# Side-chain swaps in an antibody Fv against ribosome-binding factor A

The target is ribosome-binding factor A from Alphaproteobacteria: MPSSAPSQRQLRVGEQARHALSDVLQREDMRDPALEGAVISVSEVRMSPDLKIATVFVSPLSGDKEAIIAALNRHARYIRGRVSPALRQMKYMPEFRFHLDTSYENFEKIDRILRSPEVARDLGDADDEDDNG

The starting Fv, numbered sequentially along each chain: VH: QVQLVQSGAEVKKPGSSVKVSCKASGYIDDKNLIHWVRQAPGQGLEWMGIINVASGGTYYNQRFKGRVTITADESTSTAYMELSSLRSEDTAVYYCARYDIFTISLEYWGQGTLVTVSS VL: DIVMTQTPLSLSVTPGQPASISCRSSQSLLLNPDNTLLHWYLQKPGQSPQLLIYKVSNRASGVPDRFSGSGSGTDFTLKISRVEAEDVGVYYCMQTLELPVTFGQGTKLEIK

The two are predicted to dock like this:
């Protein structure tokens, strides 16, 4: 039976990996010029059904985004080793594959709209509230 | 598996209000945006509004003109949609759906809650 | 608001034959070079909508490869290479570029 949604275990492990990766990427110096001074946010980690592959979506906030992704993938085995203590409840340590998350722009845009004062949104006209788009 | 479980069907009189709940079961990350979409019998999908469950921030479709209120309880991972001043044309199935940051779409949907407004 | 227009609104197909559904948006759905925010849903009879295709051409998990999406800018197409009985339902395009989120009118697919 095919499922279009990940399991609870996939989602829990993914979130645990996201937190662990965020910590490692903030603390570790991988001595790679592409990562020097880079501010990197881990947006999401998606686990394969067998939990052997972790697809890591990152949002570099500064620096050359493509070079940063390439560098993260070059150091994936090192990063895996540094994340391992935080994920020791896993029977099998996943392989990390890093991808650029350019979709984070949409979340930021939407969340900024949601943070707008409720009074200002309520005072808009009935059929012309789309002045942002 | 991640599921959105909604409260049960309701029958309401015109002029009253209905409040539908949507509970996420399973693990939910901190970018939890819940949308509400309704569908009148035999009709298409109509977007009602959105909430960021963590911050409580909302945005509503102006077609409802202040009749819809969306709230959330982060501690229980539950969102609520209340529609007031009900009319017969509000008879519909009301869905909640969860935003996914990767697909930038509504990937997970609740089972739907039938609200019937009749005299 | 971004208006989404689907054609046709109804489609009757012999099993095994292809089907094609068009969606046109009133403005570009491009967020950035990697993301165009046009999605397709299938609502089977009596069920919630299910994500079929996201970001124009990416199949959601578990979706058979007979489904494909294409397009850019304001013009998008969903294709089913060989329609099967389980494909009956209503297909919707949807955009998430701007609030309010908007859907096409739906295309009802029936088997002849």
């Amino acid at each position: 039976m095919p499922s279009s949604a990940p399991s609870q275990r996939q989602l829990r492990v993914g979130e645990q990996a996201r937190h662990a990766l965020s910590d490692v990427l903030q603390r570790e110096d991988m001595r790679d010029p592409a990562l020097e001074g880079a501010v990197i946010s881990v947006s999401e980690v998606r686990m394969s059904p067998d939990l052997k592959i972790a697809t890591v979506f990152v949002s570099p906030l500064s620096g050359d985004k493509e070079a940063i992704i390439a560098a993260l993938n070059r150091h994936a085995r090192y990063i895996r080793g540094r994340v391992s203590p935080a994920l020791r409840q896993m029977k099998y340590m996943p392989e990390f594959r890093f991808h650029l998350d350019t979709s984070y722009e949409n979340f930021e845009k939407i969340d900024r709209i949601l943070r707008s004062p409720e009074v200002a949104r309520d005072l808009g006209d009935a059929d012309d509230e789309d002045d942002n788009g | 598996q991640v599921q959105l479980v909604q409260s049960g069907a309701e029958v309401k009189k015109p002029g009253s209000s209905v409040k539908v709940s949507c509970k996420a079961s399973g693990y939910i990350d901190d970018k939890n945006l819940i949308h509400w979409v309704r569908q009148a019998p035999g009709q298409g999908l109509e977007w009602m509004g959105i909430i960021n469950v963590a911050s409580g921030g909302t945005y509503y479709n102006q077609r409802f003109k202040g009749r819809v209120t969306i709230t959330a309880d982060e501690s229980t991972s539950t969102a609520y949609m209340e529609l007031s001043s009900l009319r017969s044309e509000d008879t519909a199935v009301y869905y909640c759906a969860r935003y996914d940051i990767f697909t930038i779409s509504l990937e997970y949907w609740g089972q739907g809650t039938l609200v019937t407004v009749s005299s | 608001d971004i208006v989404m227009t689907q054609t046709p609104l109804s489609l009757s197909v012999t099993p095994g034959q292809p089907a094609s559904i068009s969606c046109r948006s009133s403005q570009s759905l491009l967020l950035n070079p990697d993301n165009t925010l046009l999605h397709w849903y299938l609502q089977k009879p009596g069920q919630s909508p299910q994500l079929l295709i996201y970001k124009v051409s990416n199949r959601a998990s578990g979706v058979p490869d007979r489904f494909s999406g294409s397009g850019s800018g304001t013009d998008f197409t969903l294709k089913i290479s060989r329609v099967e009985a389980e494909d009956v339902g209503v297909y919707y395009c949807m955009q998430t570029l701007e609030l309010p989120v908007t859907f096409g009118q739906g295309t009802k697919l029936e088997i002849k």

All structures and outcomes here are computed, and none has been measured in an experiment.

## VL N35H+L99N

VL Asn35 hydrogen-bonds to target Thr102, and VL Leu99 rests against target Ile110. What happens when they become histidine and asparagine, respectively?

The pair is predicted to weaken binding, so the starting Fv remains the parent, the design on which further swaps are made. No reliable pose emerges. A polar asparagine may suit the greasy isoleucine poorly, but either swap could be responsible.

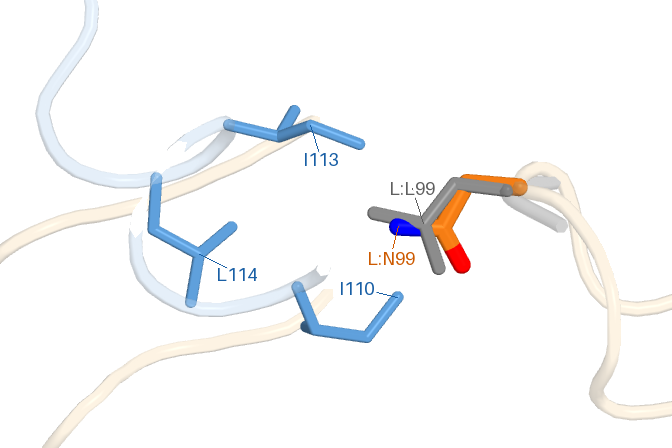
VL L99N, overlaid on the parent's pose near target Ile110, Ile113 and Leu114, with the old side chain gray, the new one orange and target residues blue. Dashes in these pictures mark polar contacts in a single prediction; the description keeps to bonds found in a majority of the models.

## VH I101V+Y108R

VH Ile101 lies against target Tyr104 and Phe107 and bonds to Ser103 through its own backbone, while VH Tyr108 grazes target Pro6. How do valine and arginine fare in their places?

Predicted affinity hardly moves, and the parent stays. VH Val101 loses only the Phe107 contact, and VH Arg108 finds no lasting partner. New contacts from VH Tyr99 to the backbone of target Phe107, and from VH Phe102 to target Glu44, may offset the loss.

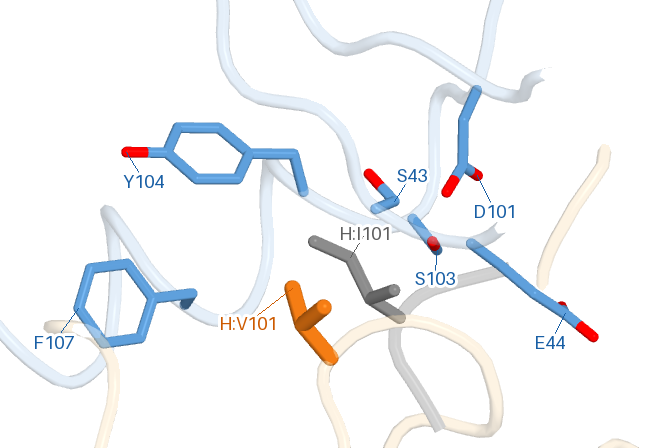
VH I101V beside target Ser103, Tyr104 and Phe107.

## VH L33I+T58Q

VH Leu33 presses on target Phe107, and VH Thr58 brushes target Leu114. What comes of making the first isoleucine and the second glutamine?

This design is expected to reduce affinity and is set aside. Its placement on the target is too uncertain to read contacts from. Isoleucine branches closer to the backbone and may fit the ring less well, though the glutamine cannot be ruled out.

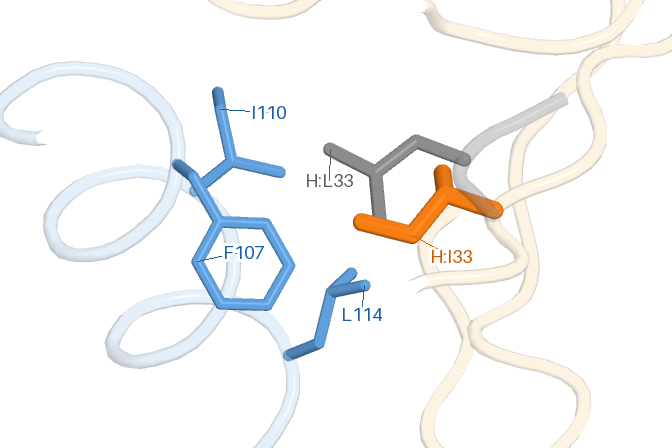
VH L33I with target Phe107, Ile110 and Leu114.

## VH Y27R

VH Tyr27 lies along a target helix at Leu11 and Glu15. What does a positively charged arginine do here?

The predicted effect is neutral, so tyrosine stays. The pose shifts, and VH Arg27 ends up near the like charge of target Arg18 without pairing with Glu15. These contacts do not explain why the swap is tolerated.

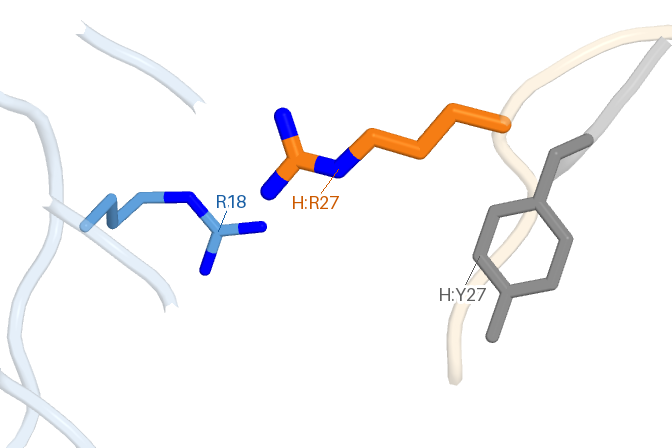
VH Y27R near target Arg18, with the parent overlaid on the new pose.

## VH Y99I + VL L97E

VH Tyr99 hydrogen-bonds to target Asn106 and leans on Phe107, while the backbone of VL Leu97 bonds to target Lys109. What if they become isoleucine and glutamate?

Binding is predicted to weaken, and neither swap is kept. There is no dependable pose to inspect. Glutamate could in principle attract the lysine, but isoleucine has neither tyrosine's ring nor its hydroxyl, which may be the greater cost.

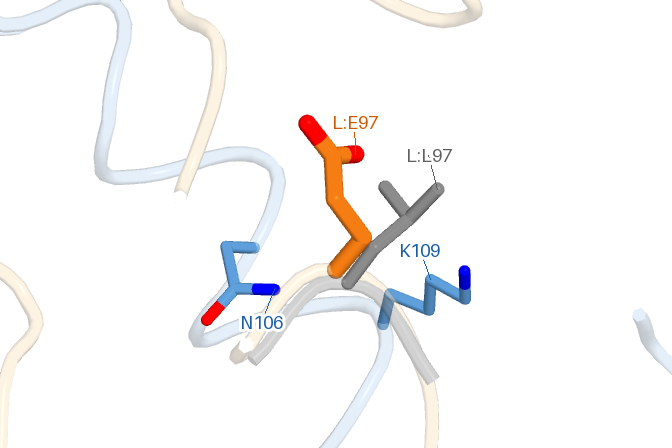
VL L97E, overlaid on the parent's pose beside target Asn106 and Lys109.

## VH S55Y+I101H

VH Ser55 has no consistent partner, whereas VH Ile101 meets target Ser103, Tyr104 and Phe107. How does the Fv respond to a ring at each position?

The swaps are predicted to strengthen binding, and this design becomes the parent. In a shifted pose, VH Tyr55 hydrogen-bonds to target Asp111 and lies against Leu114 and Arg115. VH His101 keeps target Ser103 and Tyr104 and adds a hydrogen bond to target Asp101.

These gains plausibly outweigh the hydrogen bonds lost by VH Asn52 and VL Thr96, although neither swap can be credited alone.

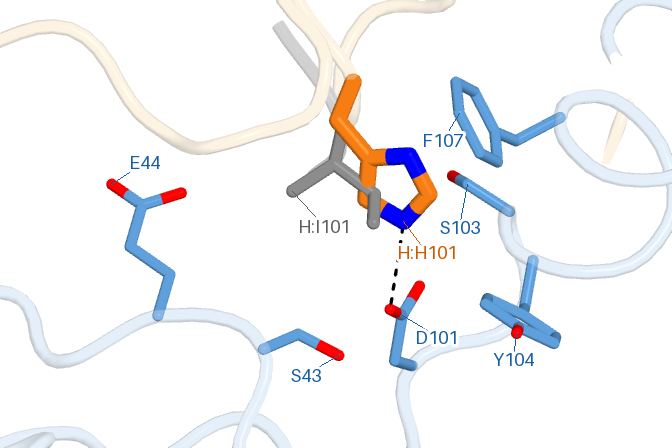
VH I101H among target Asp101, Ser103, Tyr104 and Phe107.

## VH I104S

VH Ile104 sits against target Ser103 and Asn106. What follows from shrinking it to serine?

The predicted effect is positive, and the serine is carried forward. It only skims target Ser103. Elsewhere, VH Asn52 regains its bond to target Asp111 and VH Tyr55 settles against that same residue, while VH His101 loses some contacts. A small polar group may suit these polar neighbors better than a bulky hydrocarbon, but the contacts give no clear explanation.

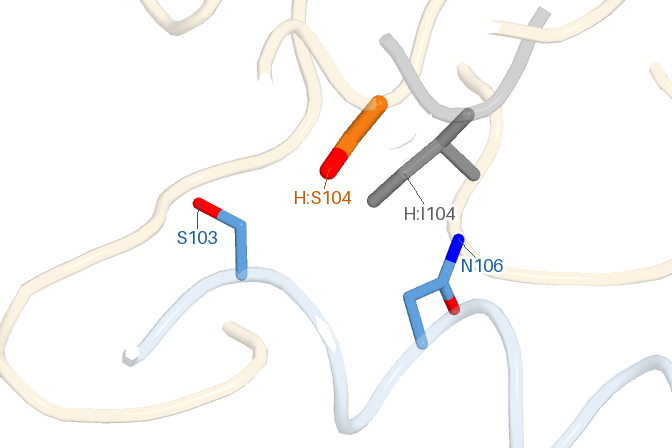
VH I104S next to target Ser103 and Asn106.

## VH N32D

VH Asn32 makes no lasting contact with the target. Does it matter if it becomes aspartate?

The swap is expected to reduce affinity and is dropped. VH Asp32 has no partner either, but its neighbors change. VH Asp30 loses a salt bridge to target Arg18, and VH Lys31 loses a hydrogen bond to the backbone of target Ser43. Extra negative charge may unsettle this already acidic loop.

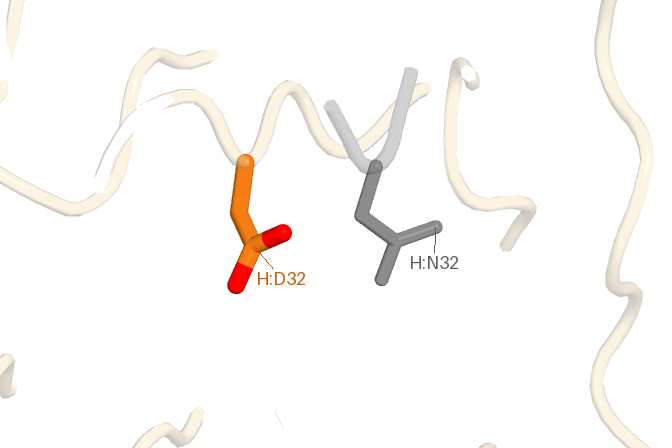
VH N32D, with no target residue near enough to show.

## VL L31T

VL Leu31 nestles against target Glu105 and Asn106. How does a smaller, polar threonine do beside these polar residues?

It is predicted to weaken binding greatly, so leucine stays. VL Thr31 loses hold of the target, the pose moves, and even the salt bridge from VH Asp30 to target Arg18 disappears. Leucine's reach probably braces the Fv against this helix, since polar residues also offer surface to pack against.

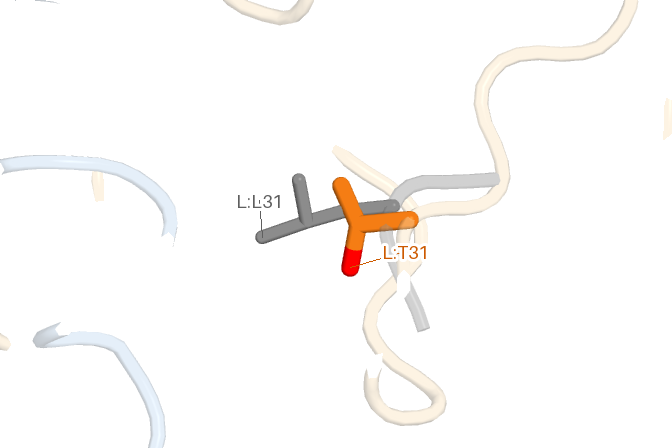
VL L31T, with the parent overlaid on the new pose and no target residue in range.

## VH K31G+Y59G

VH Lys31 bonds to the backbone of target Ser43 and touches Tyr104 and Phe107, but sits near the like charge of Arg18. VH Tyr59 contacts target Ile113 and Arg121. What if both side chains are removed?

The predicted effect is negative, and the parent stands. VH Gly31 makes no stable contact, and VH Gly59 only grazes target Leu114 and Leu123. The shifted Fv picks up contacts at target Asp122 and Leu123, apparently too little to repay the lost packing and glycine's added flexibility.

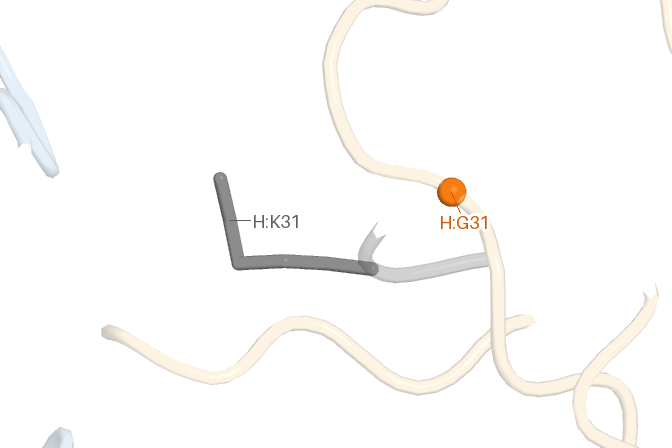
VH K31G, with the parent overlaid on the new pose and no target residue nearby.

## VH L33Y + VL L31P

VH Leu33 meets target Phe107, and VL Leu31 meets target Glu105 and Asn106. What do tyrosine and proline bring to these positions?

Together they are expected to reduce affinity sharply, and both are discarded. No trustworthy pose is found. Given the threonine result, losing VL Leu31 is a likely cause, though tyrosine may also crowd target Phe107.

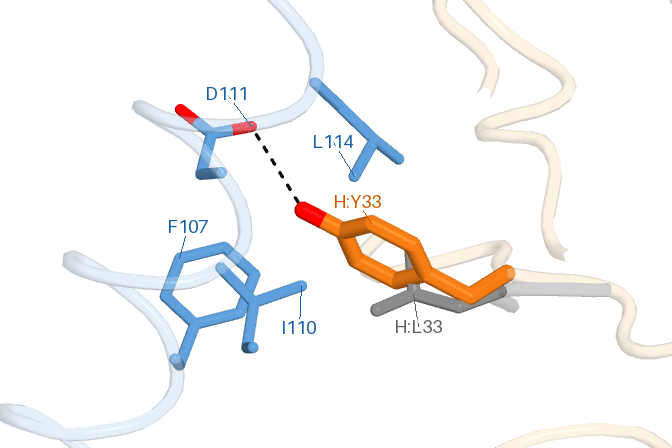
VH L33Y with target Phe107, Ile110, Asp111 and Leu114.

## VH N52S+D100Y

VH Asn52 hydrogen-bonds to target Asp111. VH Asp100 began paired with target Arg46 and close to the acidic Glu44, but has no regular partner in the present parent. What happens with serine at 52 and tyrosine at 100?

This design is expected to enhance affinity and takes over as the parent. VH Tyr100 hydrogen-bonds to target Glu44 and Arg46 and rests on Glu44. VH Ser52 merely brushes target Leu114, and both it and VH Tyr55 now lack bonds to target Asp111.

An uncharged hydroxyl can engage both an acid and a base, so tyrosine may suit this mixed patch, though neither swap is tested alone.

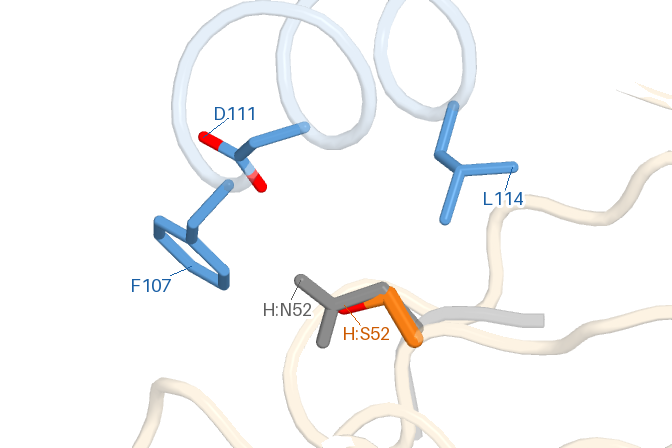
VH N52S near target Phe107, Asp111 and Leu114.

## VL S61K

VL Ser61 has no persistent contact with the target. Does a long, charged lysine make a difference?

Predicted binding stays about level, and the parent is retained. VL Lys61 finds no partner either, which probably explains the indifference.

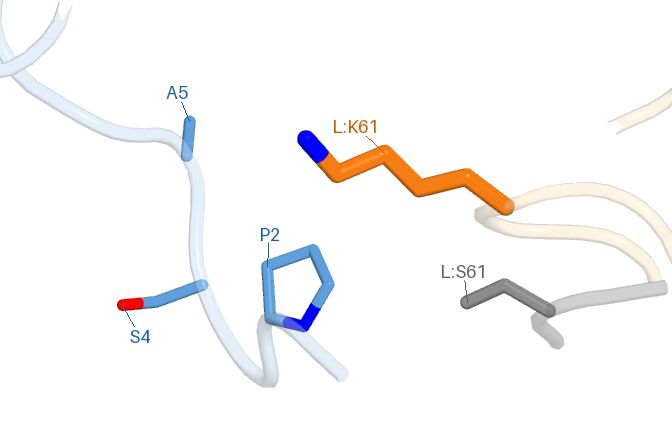
VL S61K with target Pro2, Ser4 and Ala5.

## VH T58A

VH Thr58 now hydrogen-bonds through its backbone to target Arg121. What is the effect of trimming it to alanine?

Little change in affinity is expected, so threonine remains. VH Ala58 lacks that bond and lightly touches target Leu114 and Val119, while VH Asp29 comes off target Glu15. The lost contacts seem to contribute little.

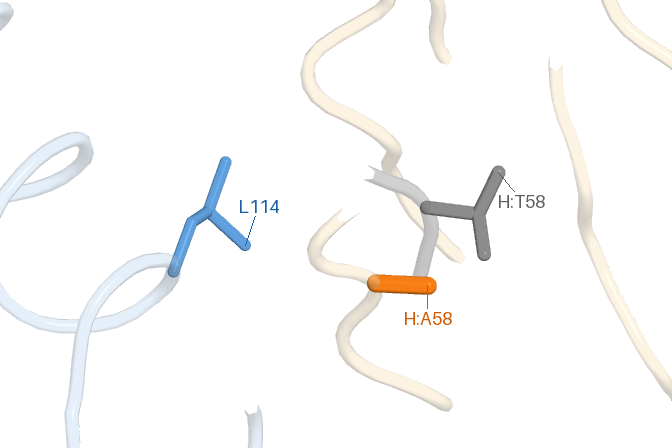
VH T58A beside target Leu114.

## VH N32D + VL V56A

Neither VH Asn32 nor VL Val56 holds on to the target. How do aspartate and alanine fare in the current parent?

The pair is predicted to weaken binding and is not adopted. Neither new residue engages the target, and VH His101 loses a contact with target Ser43. The aspartate is the likelier cause, given its earlier result alone, but the alanine may contribute.

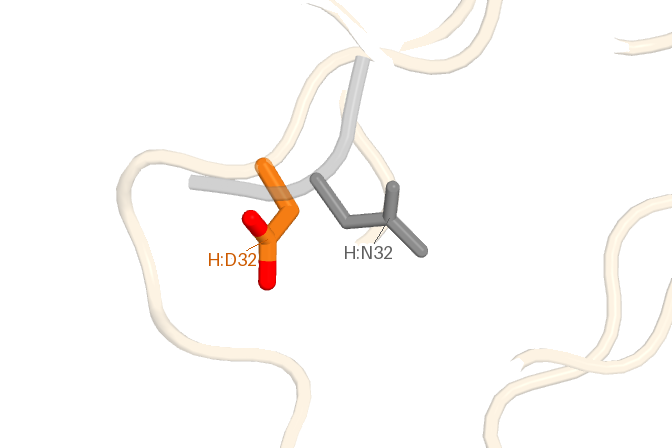
VH N32D, with no target residue close enough to appear.

## The resulting Fv and what the target favors

The best design overall carries VH N52S+S55Y+D100Y+I101H+I104S, with VL unchanged. It is predicted to bind far better than the starting Fv, with moderate confidence in the modelled interface.

Its sequence: VH: QVQLVQSGAEVKKPGSSVKVSCKASGYIDDKNLIHWVRQAPGQGLEWMGIISVAYGGTYYNQRFKGRVTITADESTSTAYMELSSLRSEDTAVYYCARYYHFTSSLEYWGQGTLVTVSS VL: DIVMTQTPLSLSVTPGQPASISCRSSQSLLLNPDNTLLHWYLQKPGQSPQLLIYKVSNRASGVPDRFSGSGSGTDFTLKISRVEAEDVGVYYCMQTLELPVTFGQGTKLEIK

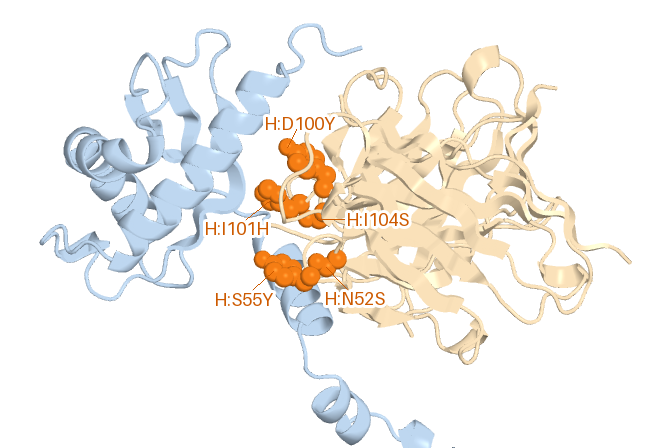
The whole final complex, with the target pale blue, the Fv pale orange and the side chains that differ from the start as orange spheres.

The predictions favor an Fv that grips the target helix running from Tyr104 to Arg115. The clearest need is leucine at VL 31, against target Glu105 and Asn106. VH Leu33 and Tyr99 cover target Phe107, and VH Lys31 and Tyr59 add further packing. These bulky side chains seem worth keeping, though the evidence for them comes only from paired swaps.

Around that core, the predictions favor rings that can also hydrogen-bond: tyrosine at VH 100 for target Glu44 and Arg46, histidine at VH 101 for target Asp101, and tyrosine at VH 55 for target Arg115. Each arrives with a companion swap, whereas the small, polar serine at VH 104 helps by itself.

The predictions argue against shortening VL Leu31, placing aspartate at VH 32, or stripping VH Lys31 and Tyr59 to glycine together. Added positive charge at VH 27 or VL 61 brings no expected gain.